# Shaping a minibinder against a Pseudoalteromonas outer membrane barrel protein

The target was an outer membrane protein with a beta-barrel domain, from Pseudoalteromonas. Its site combined a strand available for backbone pairing, neighbouring acidic loops and a broad spread of hydrophobic side chains. The binder was a 66-residue design with a short N-terminal strand and two helices at the interface.

Target sequence: MKLQSFAACALLPFAFNINAAENTSLPIENNLAYSVYAGITTGGDELIDLEYENGPSQSIKAGGLINLGAGAKYTFNNLWSLQTNLGYHFDSDNADNADISFSRWALDIIPYYQINDAFKVGVGITYHLNTEFEVEMGSTIDAKTSFESSAGLVASVGYQFENPNSWVELRIVSISYNADKVTLDRAFGMSINETINNVDVPSIDGNHIGLTYHYVF

Starting binder: EDARMKPTEFMMKLLRAAARHLSNKADLAVAADDDDDDDDDDSGDSIMSMRRFAAAVEAILDKYEQ

Computed backbone of the complex, before any changes:
Amino acid sequence: MKLQSFAACALLPFAFNINAAENTSLPIENNLAYSVYAGITTGGDELIDLEYENGPSQSIKAGGLINLGAGAKYTFNNLWSLQTNLGYHFDSDNADNADISFSRWALDIIPYYQINDAFKVGVGITYHLNTEFEVEMGSTIDAKTSFESSAGLVASVGYQFENPNSWVELRIVSISYNADKVTLDRAFGMSINETINNVDVPSIDGNHIGLTYHYVF
Amino acid sequence: EDARMKPTEFMMKLLRAAARHLSNKADLAVAADDDDDDDDDDSGDSIMSMRRFAAAVEAILDKYEQ
């Protein structure tokens, strides 16, 4: 699709800038900044529910929970910048008898418009890949669902703290996931060791809202 | 602390798709090997595991789909 080709072209200039910065002794205005980020998200379809004997029920949702990553911002002028991010976004629940997780890598390409010194807004795309839902319960269950790569839309409002090294954003993401295959190593206490391709399951709503803190170097 | 899994709509649809696939695969394996039913090799164990998986899924679906 055109979006995948456009995203690849937009990323290439950022991938090649490292050598230019290292190879010059002249003062050069640097429009490129790097950051790391962490955030918390909620939303999307429930993939599995967990009931604890003495606690509230919990669920793994397709839009949760923790996103971590690194990014680069290219500043065009006082109003426009382009943020690219590579992150890992996951939800997991670790009971004494089970480990369950939903995870994906996320590649973001988000232009931002600077409203004023404190606020900016962004609208862009996110591409999720290696999306996996894994259930492991001792010797009883060992199964994984893999999902196709998926593109989504991002809308963001960012707030710049007085400290120039820190900003936060509120993000809304619209994305869905389509199951690709299921790997069943164990289920119901049985060794199955089968891979089921082309699983016909309706798409999973991965829409979410989140708060992300960025630290800029 | 121990947890009990409660199937969601996604999990039930996924289990149904997997059970159908493995049941079909077991049926094809039996059809291809009609004259060799006394053999104790890994093929027989694999077919039985696929069928037991499908039966376990049916029991779960009956319990939660009403």
């Amino acid at each position: 699709m055109k979006l995948q080709s456009f995203a690849a072209c937009a990323l290439l200039p950022f991938a090649f800038n490292i050598n230019a910065a290292e190879n010059t002794s002249l003062p050069i205005e640097n429009n490129l900044a790097y950051s790391v980020y962490a955030g918390i998200t909620t939303g999307g379809d429930e993939l599995i529910d967990l009931e604890y004997e003495n606690g509230p029920s919990q669920s793994i949702k397709a839009g949760g929970l923790i996103n971590l990553g690194a990014g680069a911002k290219y500043t065009f002028n006082n109003l426009w910048s382009l943020q690219t991010n590579l992150g890992y976004h996951f939800d997991s629940d670790n009971a004494d008898n089970a480990d369950i997780s939903f995870s994906r890598w996320a590649l973001d390409i988000i232009p931002y418009y600077q409203i004023n010194d404190a606020f900016k807004v962004g609208v862009g795309i996110t591409y999720h890949l290696n999306t996996e839902f894994e259930v492991e319960m001792g010797s009883t269950i060992d199964a994984k669902t893999s999902f196709e790569s998926s593109a989504g839309l991002v809308a963001s409002v960012g707030y710049q703290f007085e400290n120039p090294n820190s900003w936060v954003e509120l993000r809304i993401v619209s994305i869905s996931y389509n199951a690709d295959k299921v790997t069943l190593d164990r289920a119901f206490g049985m060794s199955i060791n089968e891979t089921i391709n082309n699983v016909d399951v309706p798409s999973i709503d991965g829409n979410h809202i989140g708060l992300t803190y960025h630290y800029v170097f | 602390e121990d947890a009990r899994m409660k199937p969601t709509e996604f999990m039930m649809k996924l289990l149904r798709a997997a059970a159908r696939h493995l049941s079909n695969k077991a049926d094809l394996a039996v059809a291809a090997d009609d004259d060799d039913d006394d053999d104790d090799d890994d093929s027989g164990d694999s077919i039985m595991s696929m069928r037991r998986f499908a039966a376990a899924v049916e029991a779960i679906l009956d319990k939660y789909e009403q």

All structures and binding outcomes described here were computed, and none was measured in an experiment. Each trial changed the best binder so far, called the parent, and was compared with it.

## The N-terminal strand and first helix

Trial 1, D2->I, was predicted to be tolerated. The binder's D2, in the loop before the strand, had sat near the like charge of target D96. Isoleucine removed that pairing, stayed against target N97 and gained a backbone hydrogen bond with target E53, but binder E1 lost its bond to the backbone of target N54. These effects may have cancelled, and the parent stayed.

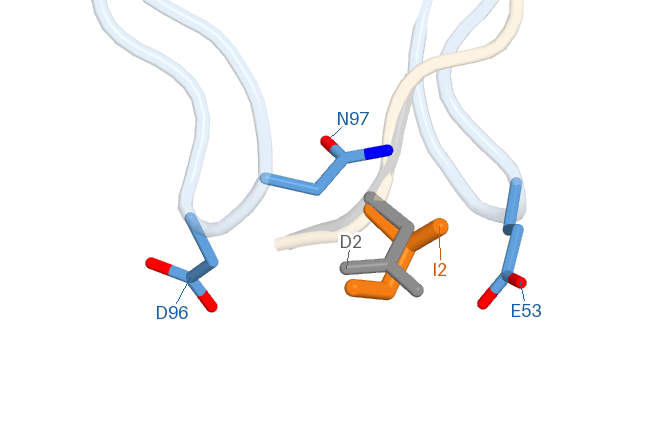
D2->I beside target E53, D96 and N97, with the old side chain in gray, the new one in orange and target residues in blue. In every panel, a dashed line is a polar contact in that particular model; some don't hold up in repeat predictions, and the text doesn't count them.

In trial 2, A3->S + F10->L made the modelled interaction much weaker and was discarded. The binder's strand residue A3 had rested against target L50 and Y52, while F10, in the first helix, lay among target L47, F133, F147 and I204. The variant could not be placed reliably. A polar serine or a smaller leucine might have fitted those surfaces poorly, but their effects were not separated.

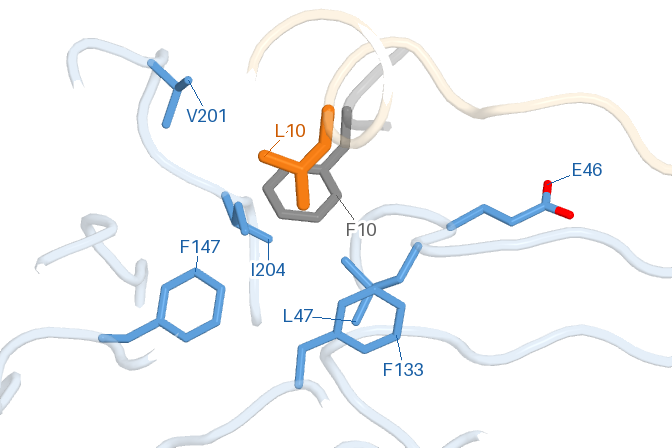
F10->L with target residues including L47, F133, F147 and I204.

Trial 3, L14->Q + A18->G + S46->T, was predicted to be severely damaging. Binder L14 had contacted target V182, whereas binder A18 and S46 only grazed target I196 and E194, respectively. With no dependable model of the new complex, the cause was uncertain. Glutamine put a polar group at a hydrophobic contact, and glycine tends to destabilize helices, so either could have contributed. None of the changes was kept.

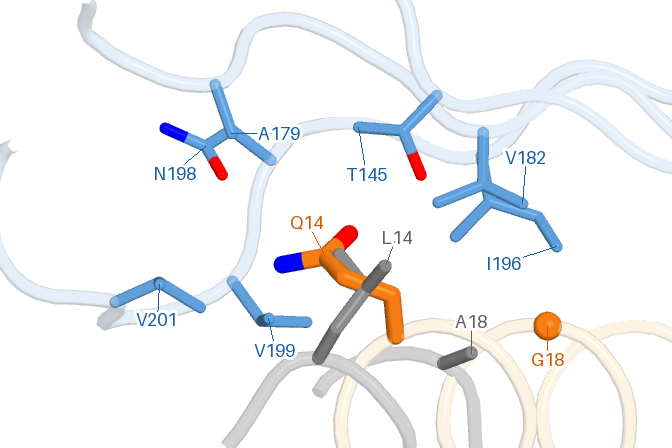
L14->Q + A18->G near target T145, V182, I196 and V201.

With E1->D + M5->L in trial 4, the modelled interaction got stronger, and this design became the parent. Binder D1 kept the contacts with target Y52 and D96 and added a hydrogen bond to target N54. On the binder strand, L5 retained target I48, I100 and M137, gave up V135 and I141, and reached L50. Binder D2 and T8 also gained hydrogen bonds to the target backbone. Leucine may have seated the strand better, though the benefit could also have come from D1.

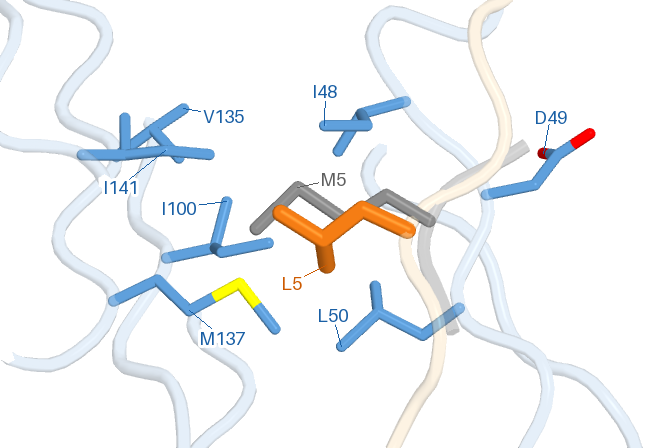
M5->L among target I48, L50, I100, V135, M137 and I141.

Trial 5 combined L5->G + K25->L and was predicted to be highly damaging. Glycine left the hydrophobic patch around target I48 and L50 almost untouched, and binder A3 lost target L50 as well. In the first helix, leucine could not replace the salt bridge from binder K25 to target E194. Either loss could explain the result, and the parent was retained.

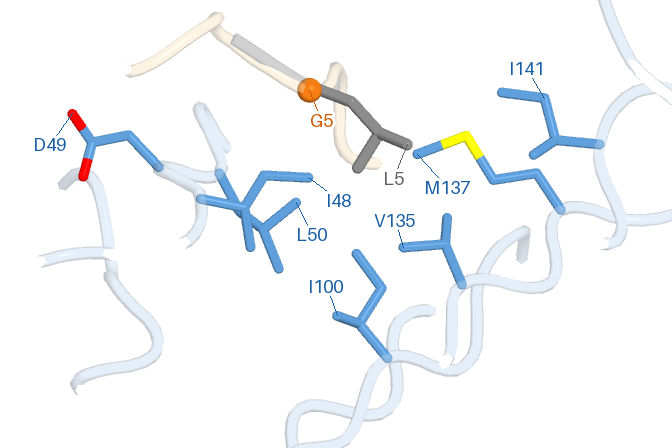
L5->G with target I48, L50, I100 and M137 nearby.

Trial 6, D1->R + D2->V, left the modelled interaction about as strong as before and was not carried forward. The binder lost its bonds to target N54, but also shed negative charges near target E53 and D96. Its backbone hydrogen bonds to both acidic residues survived, suggesting that this tip relied more on its main chain than on particular side chains.

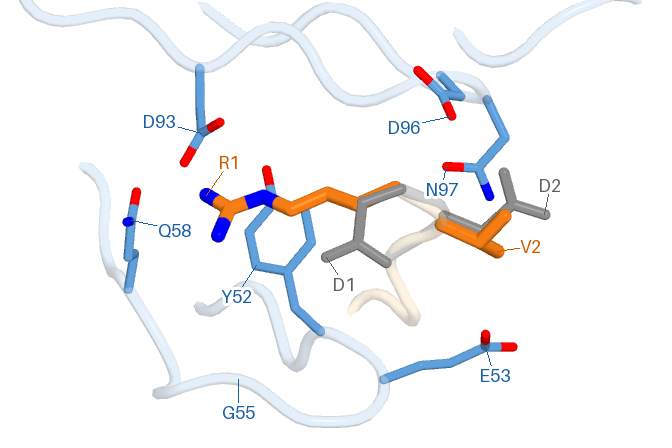
D1->R + D2->V beside target Y52, E53, D96 and N97.

## The helical faces

The single change A17->Y in trial 7 was predicted to be advantageous and entered the parent. Alanine, in the first helix, had only brushed target V199, D200 and V201. Tyrosine lay against those residues and target I196, and hydrogen-bonded to the backbone of target N198. Binder L14 also gained target V201, although binder F10, M11 and K25 lost some packing. The ring probably filled space that alanine could not reach, with its hydroxyl supplying a polar anchor.

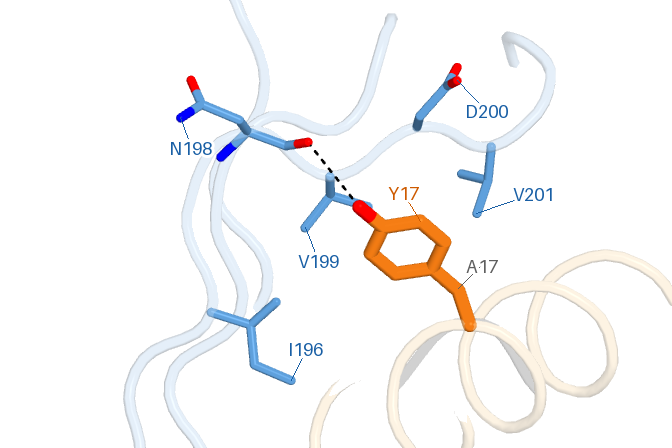
A17->Y against target I196, N198, V199, D200 and V201.

The modelled interaction became far weaker with R52->V + V57->Y in trial 8, so both second-helix changes were dropped. Binder V52 still contacted target M190, but binder Y57 scarcely met target F188, against which valine had rested. Farther away, binder D1 lost contacts with target N54. Tyrosine may have been too bulky for this spot, though removing the arginine could also have mattered.

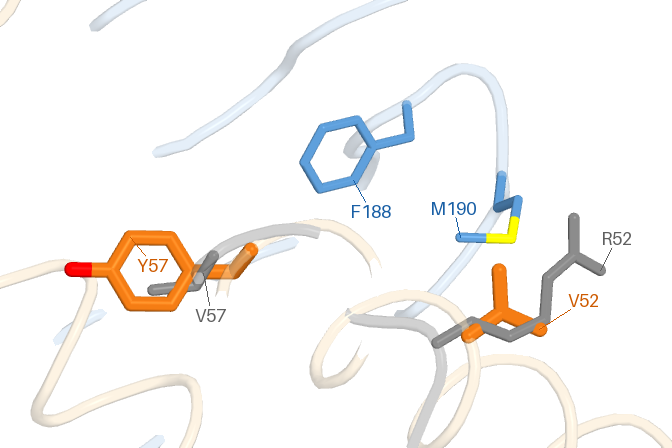
R52->V + V57->Y beside target F188 and M190.

## The hydrophobic side of the strand

Trial 9 made L5->R alone, which was predicted to be severely damaging and was rejected. Arginine still touched target L50 and M137 but lost I48 and I100, and binder D1 lost contacts with target Y52 and N54. This isolated position 5 as sensitive, most likely because a charged group is costly to bury among hydrophobic side chains.

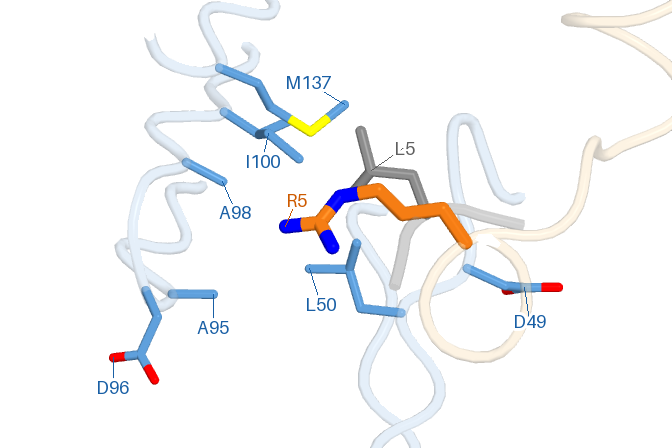
L5->R near target L50, D96, I100 and M137.

In trial 10, A3->F + K13->E weakened the modelled interaction, leaving the parent in place. Phenylalanine kept target L50 and Y52 and added A98 and M137, but the backbone hydrogen bond to target N97 disappeared. Binder D1 also lost contacts with target Y52 and N54, while binder E13 still met target P202. The ring may have displaced the binder's tip, although the charge reversal could not be excluded.

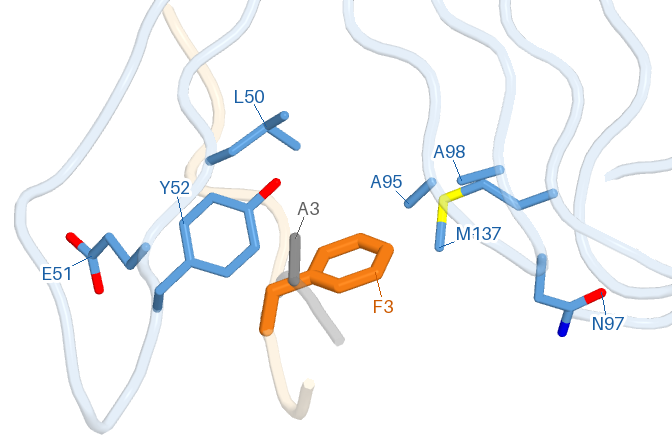
A3->F among target L50, Y52, N97, A98 and M137.

## The helices along the target's F188 to I196 stretch

Trial 11, H21->Y + G44->K + A56->E, was predicted to be advantageous, and all three changes were carried forward. Binder Y21 contacted target I196 as histidine had, binder E56 kept alanine's contact with target F188, and binder position 44 had no consistent partner before or after. Binder K25 regained packing with target E194, while binder L22 lost target I196 and binder S49 lost a hydrogen bond to target S191. These contacts did not clearly explain the gain.

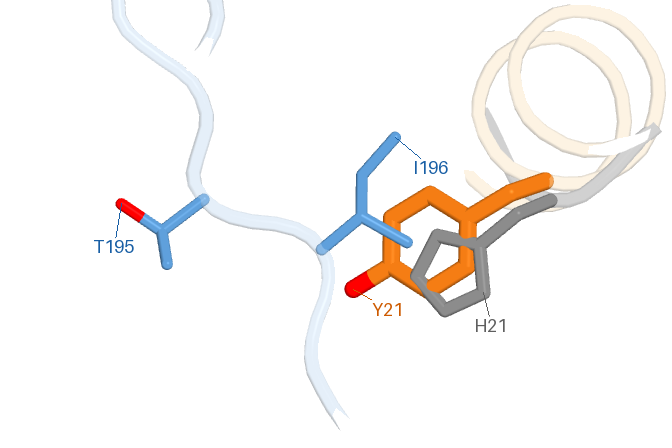
H21->Y beside target T195 and I196.

S49->L, in trial 12, was predicted to be tolerated. Serine in the second helix had skimmed target M190, S191 and I192, whereas leucine settled against M190. That added hydrophobic contact brought no clear benefit, so the parent kept serine.

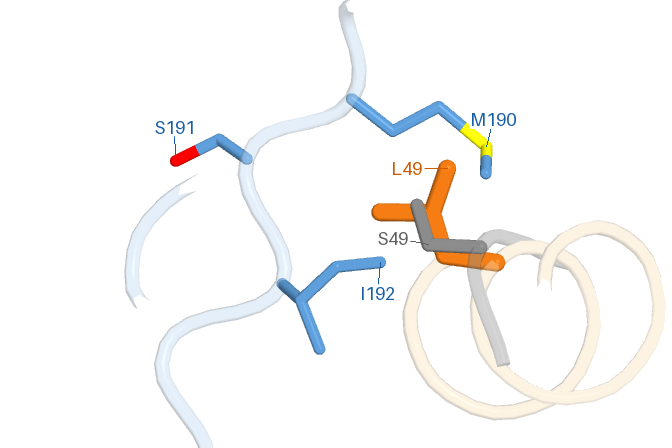
S49->L with target M190, S191 and I192.

Trial 13, K6->H + L22->F + S46->R, made little difference to the modelled interaction and was not adopted. Binder H6 preserved backbone pairing with target D49 and hydrogen-bonded to target E51. Binder F22 reached beyond target E194 to L184, I192 and I196. Binder R46 formed a salt bridge with target E194, while binder K25 lost its packing there. The arginine may have competed with that lysine, but the contacts left the flat result largely unexplained.

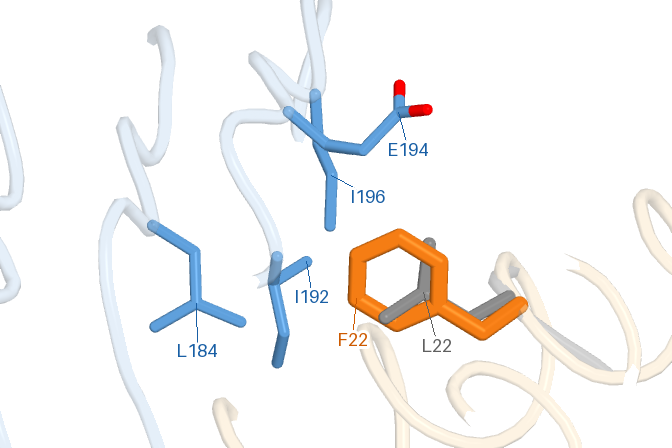
L22->F among target L184, I192, E194 and I196.

## Contacts across the strand and helices

Trial 14, T8->E + F53->L + V57->N, was predicted to be highly damaging and was discarded. Binder T8, in the loop after the strand, had hydrogen-bonded to the backbone of target E46 and L47. Binder F53 had nestled among target L184, A187, F188 and I192, with binder V57 also against target F188. No trustworthy arrangement emerged for the variant. Glutamate might have repelled target E46, and the other changes might have thinned the second helix's hydrophobic face.

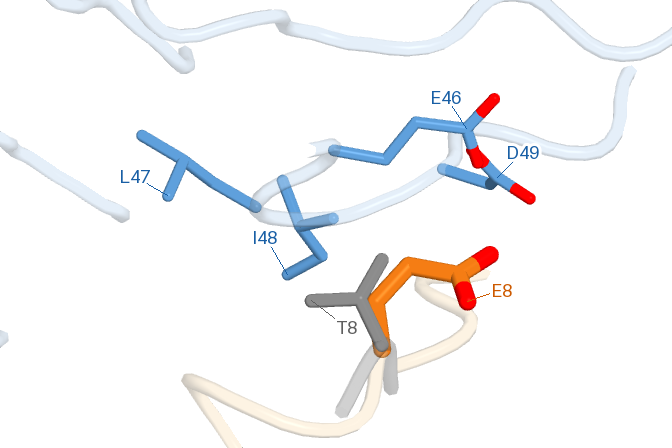
T8->E beside target E46, L47, I48 and D49.

With L5->F + K25->Q in trial 15, the modelled interaction got weaker, and the parent stood. Phenylalanine kept leucine's partners and added target A98, V135 and I141, yet binder D1, A3 and K6 all lost contacts. Binder Q25 no longer engaged target E194. The ring may have crowded the strand, or the missing salt bridge may have outweighed the extra packing.

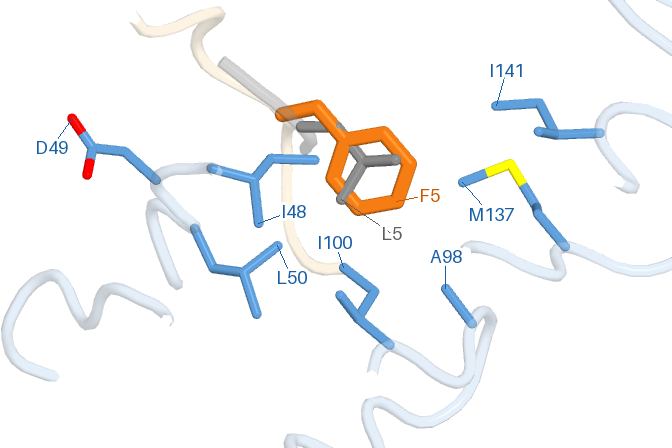
L5->F among target I48, L50, A98, I100, M137 and I141.

Trial 16, D2->Y + K6->R + Y21->I, left the modelled interaction much weaker and was not kept. Binder D2 and K6 had paired through their backbones with target E53 and D49, and binder Y21 had covered target I196. The variant's position on the target was too uncertain to interpret. Positions 2 and 6 had accepted other residues earlier, which made the loss of Y21 a plausible but unproven cause.

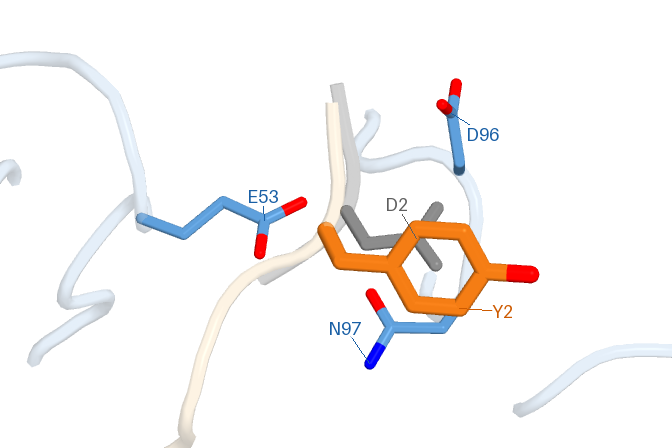
D2->Y near target E53, D96 and N97.

## The whole interface

The best design came from trial 11 and carried E1->D + M5->L + A17->Y + H21->Y + G44->K + A56->E. Its modelled interaction was far stronger than that of the starting binder, and its interface was predicted with confidence.

Final binder: DDARLKPTEFMMKLLRYAARYLSNKADLAVAADDDDDDDDDDSKDSIMSMRRFAAEVEAILDKYEQ

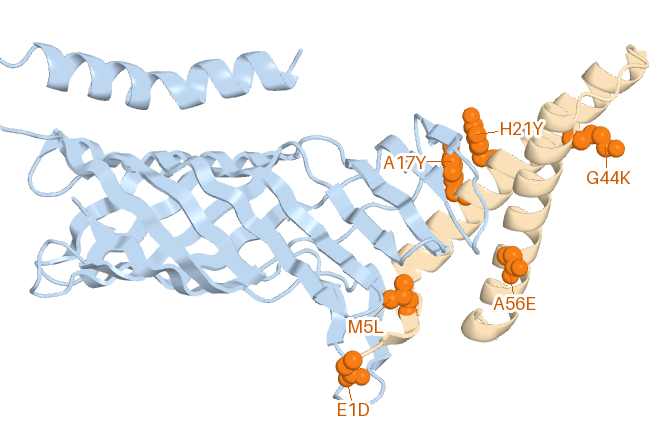
The final complex, with the target in pale blue, the binder in pale orange and side chains that differ from the start as orange spheres.

The predictions favored a binder whose N-terminal backbone paired with target D49, E51 and E53. Along that segment they favored a small A3 and a medium-sized hydrophobic L5 facing target I48, L50, I100 and M137. Arginine at position 5 was the clearest thing to avoid, while glycine and phenylalanine there fared poorly in combinations. Binder positions 1 and 2 accepted several chemistries.

On the first helix, the best-supported gain was a tyrosine at position 17, reaching the target's I196 to V201 stretch. The favored design also had hydrophobic F10 and L14, aromatic Y21 and a positive K25 facing target E194. Binder T8 bonded to the target backbone, and hydrophobic binder F53, V57 and I60 gathered around target F188. These roles rested on contacts and combined changes, so they were less certain. Overall, the predictions favored keeping the hydrophobic anchors nonpolar and avoiding extra bulk where it cost the binder's N-terminal segment its hydrogen bonds.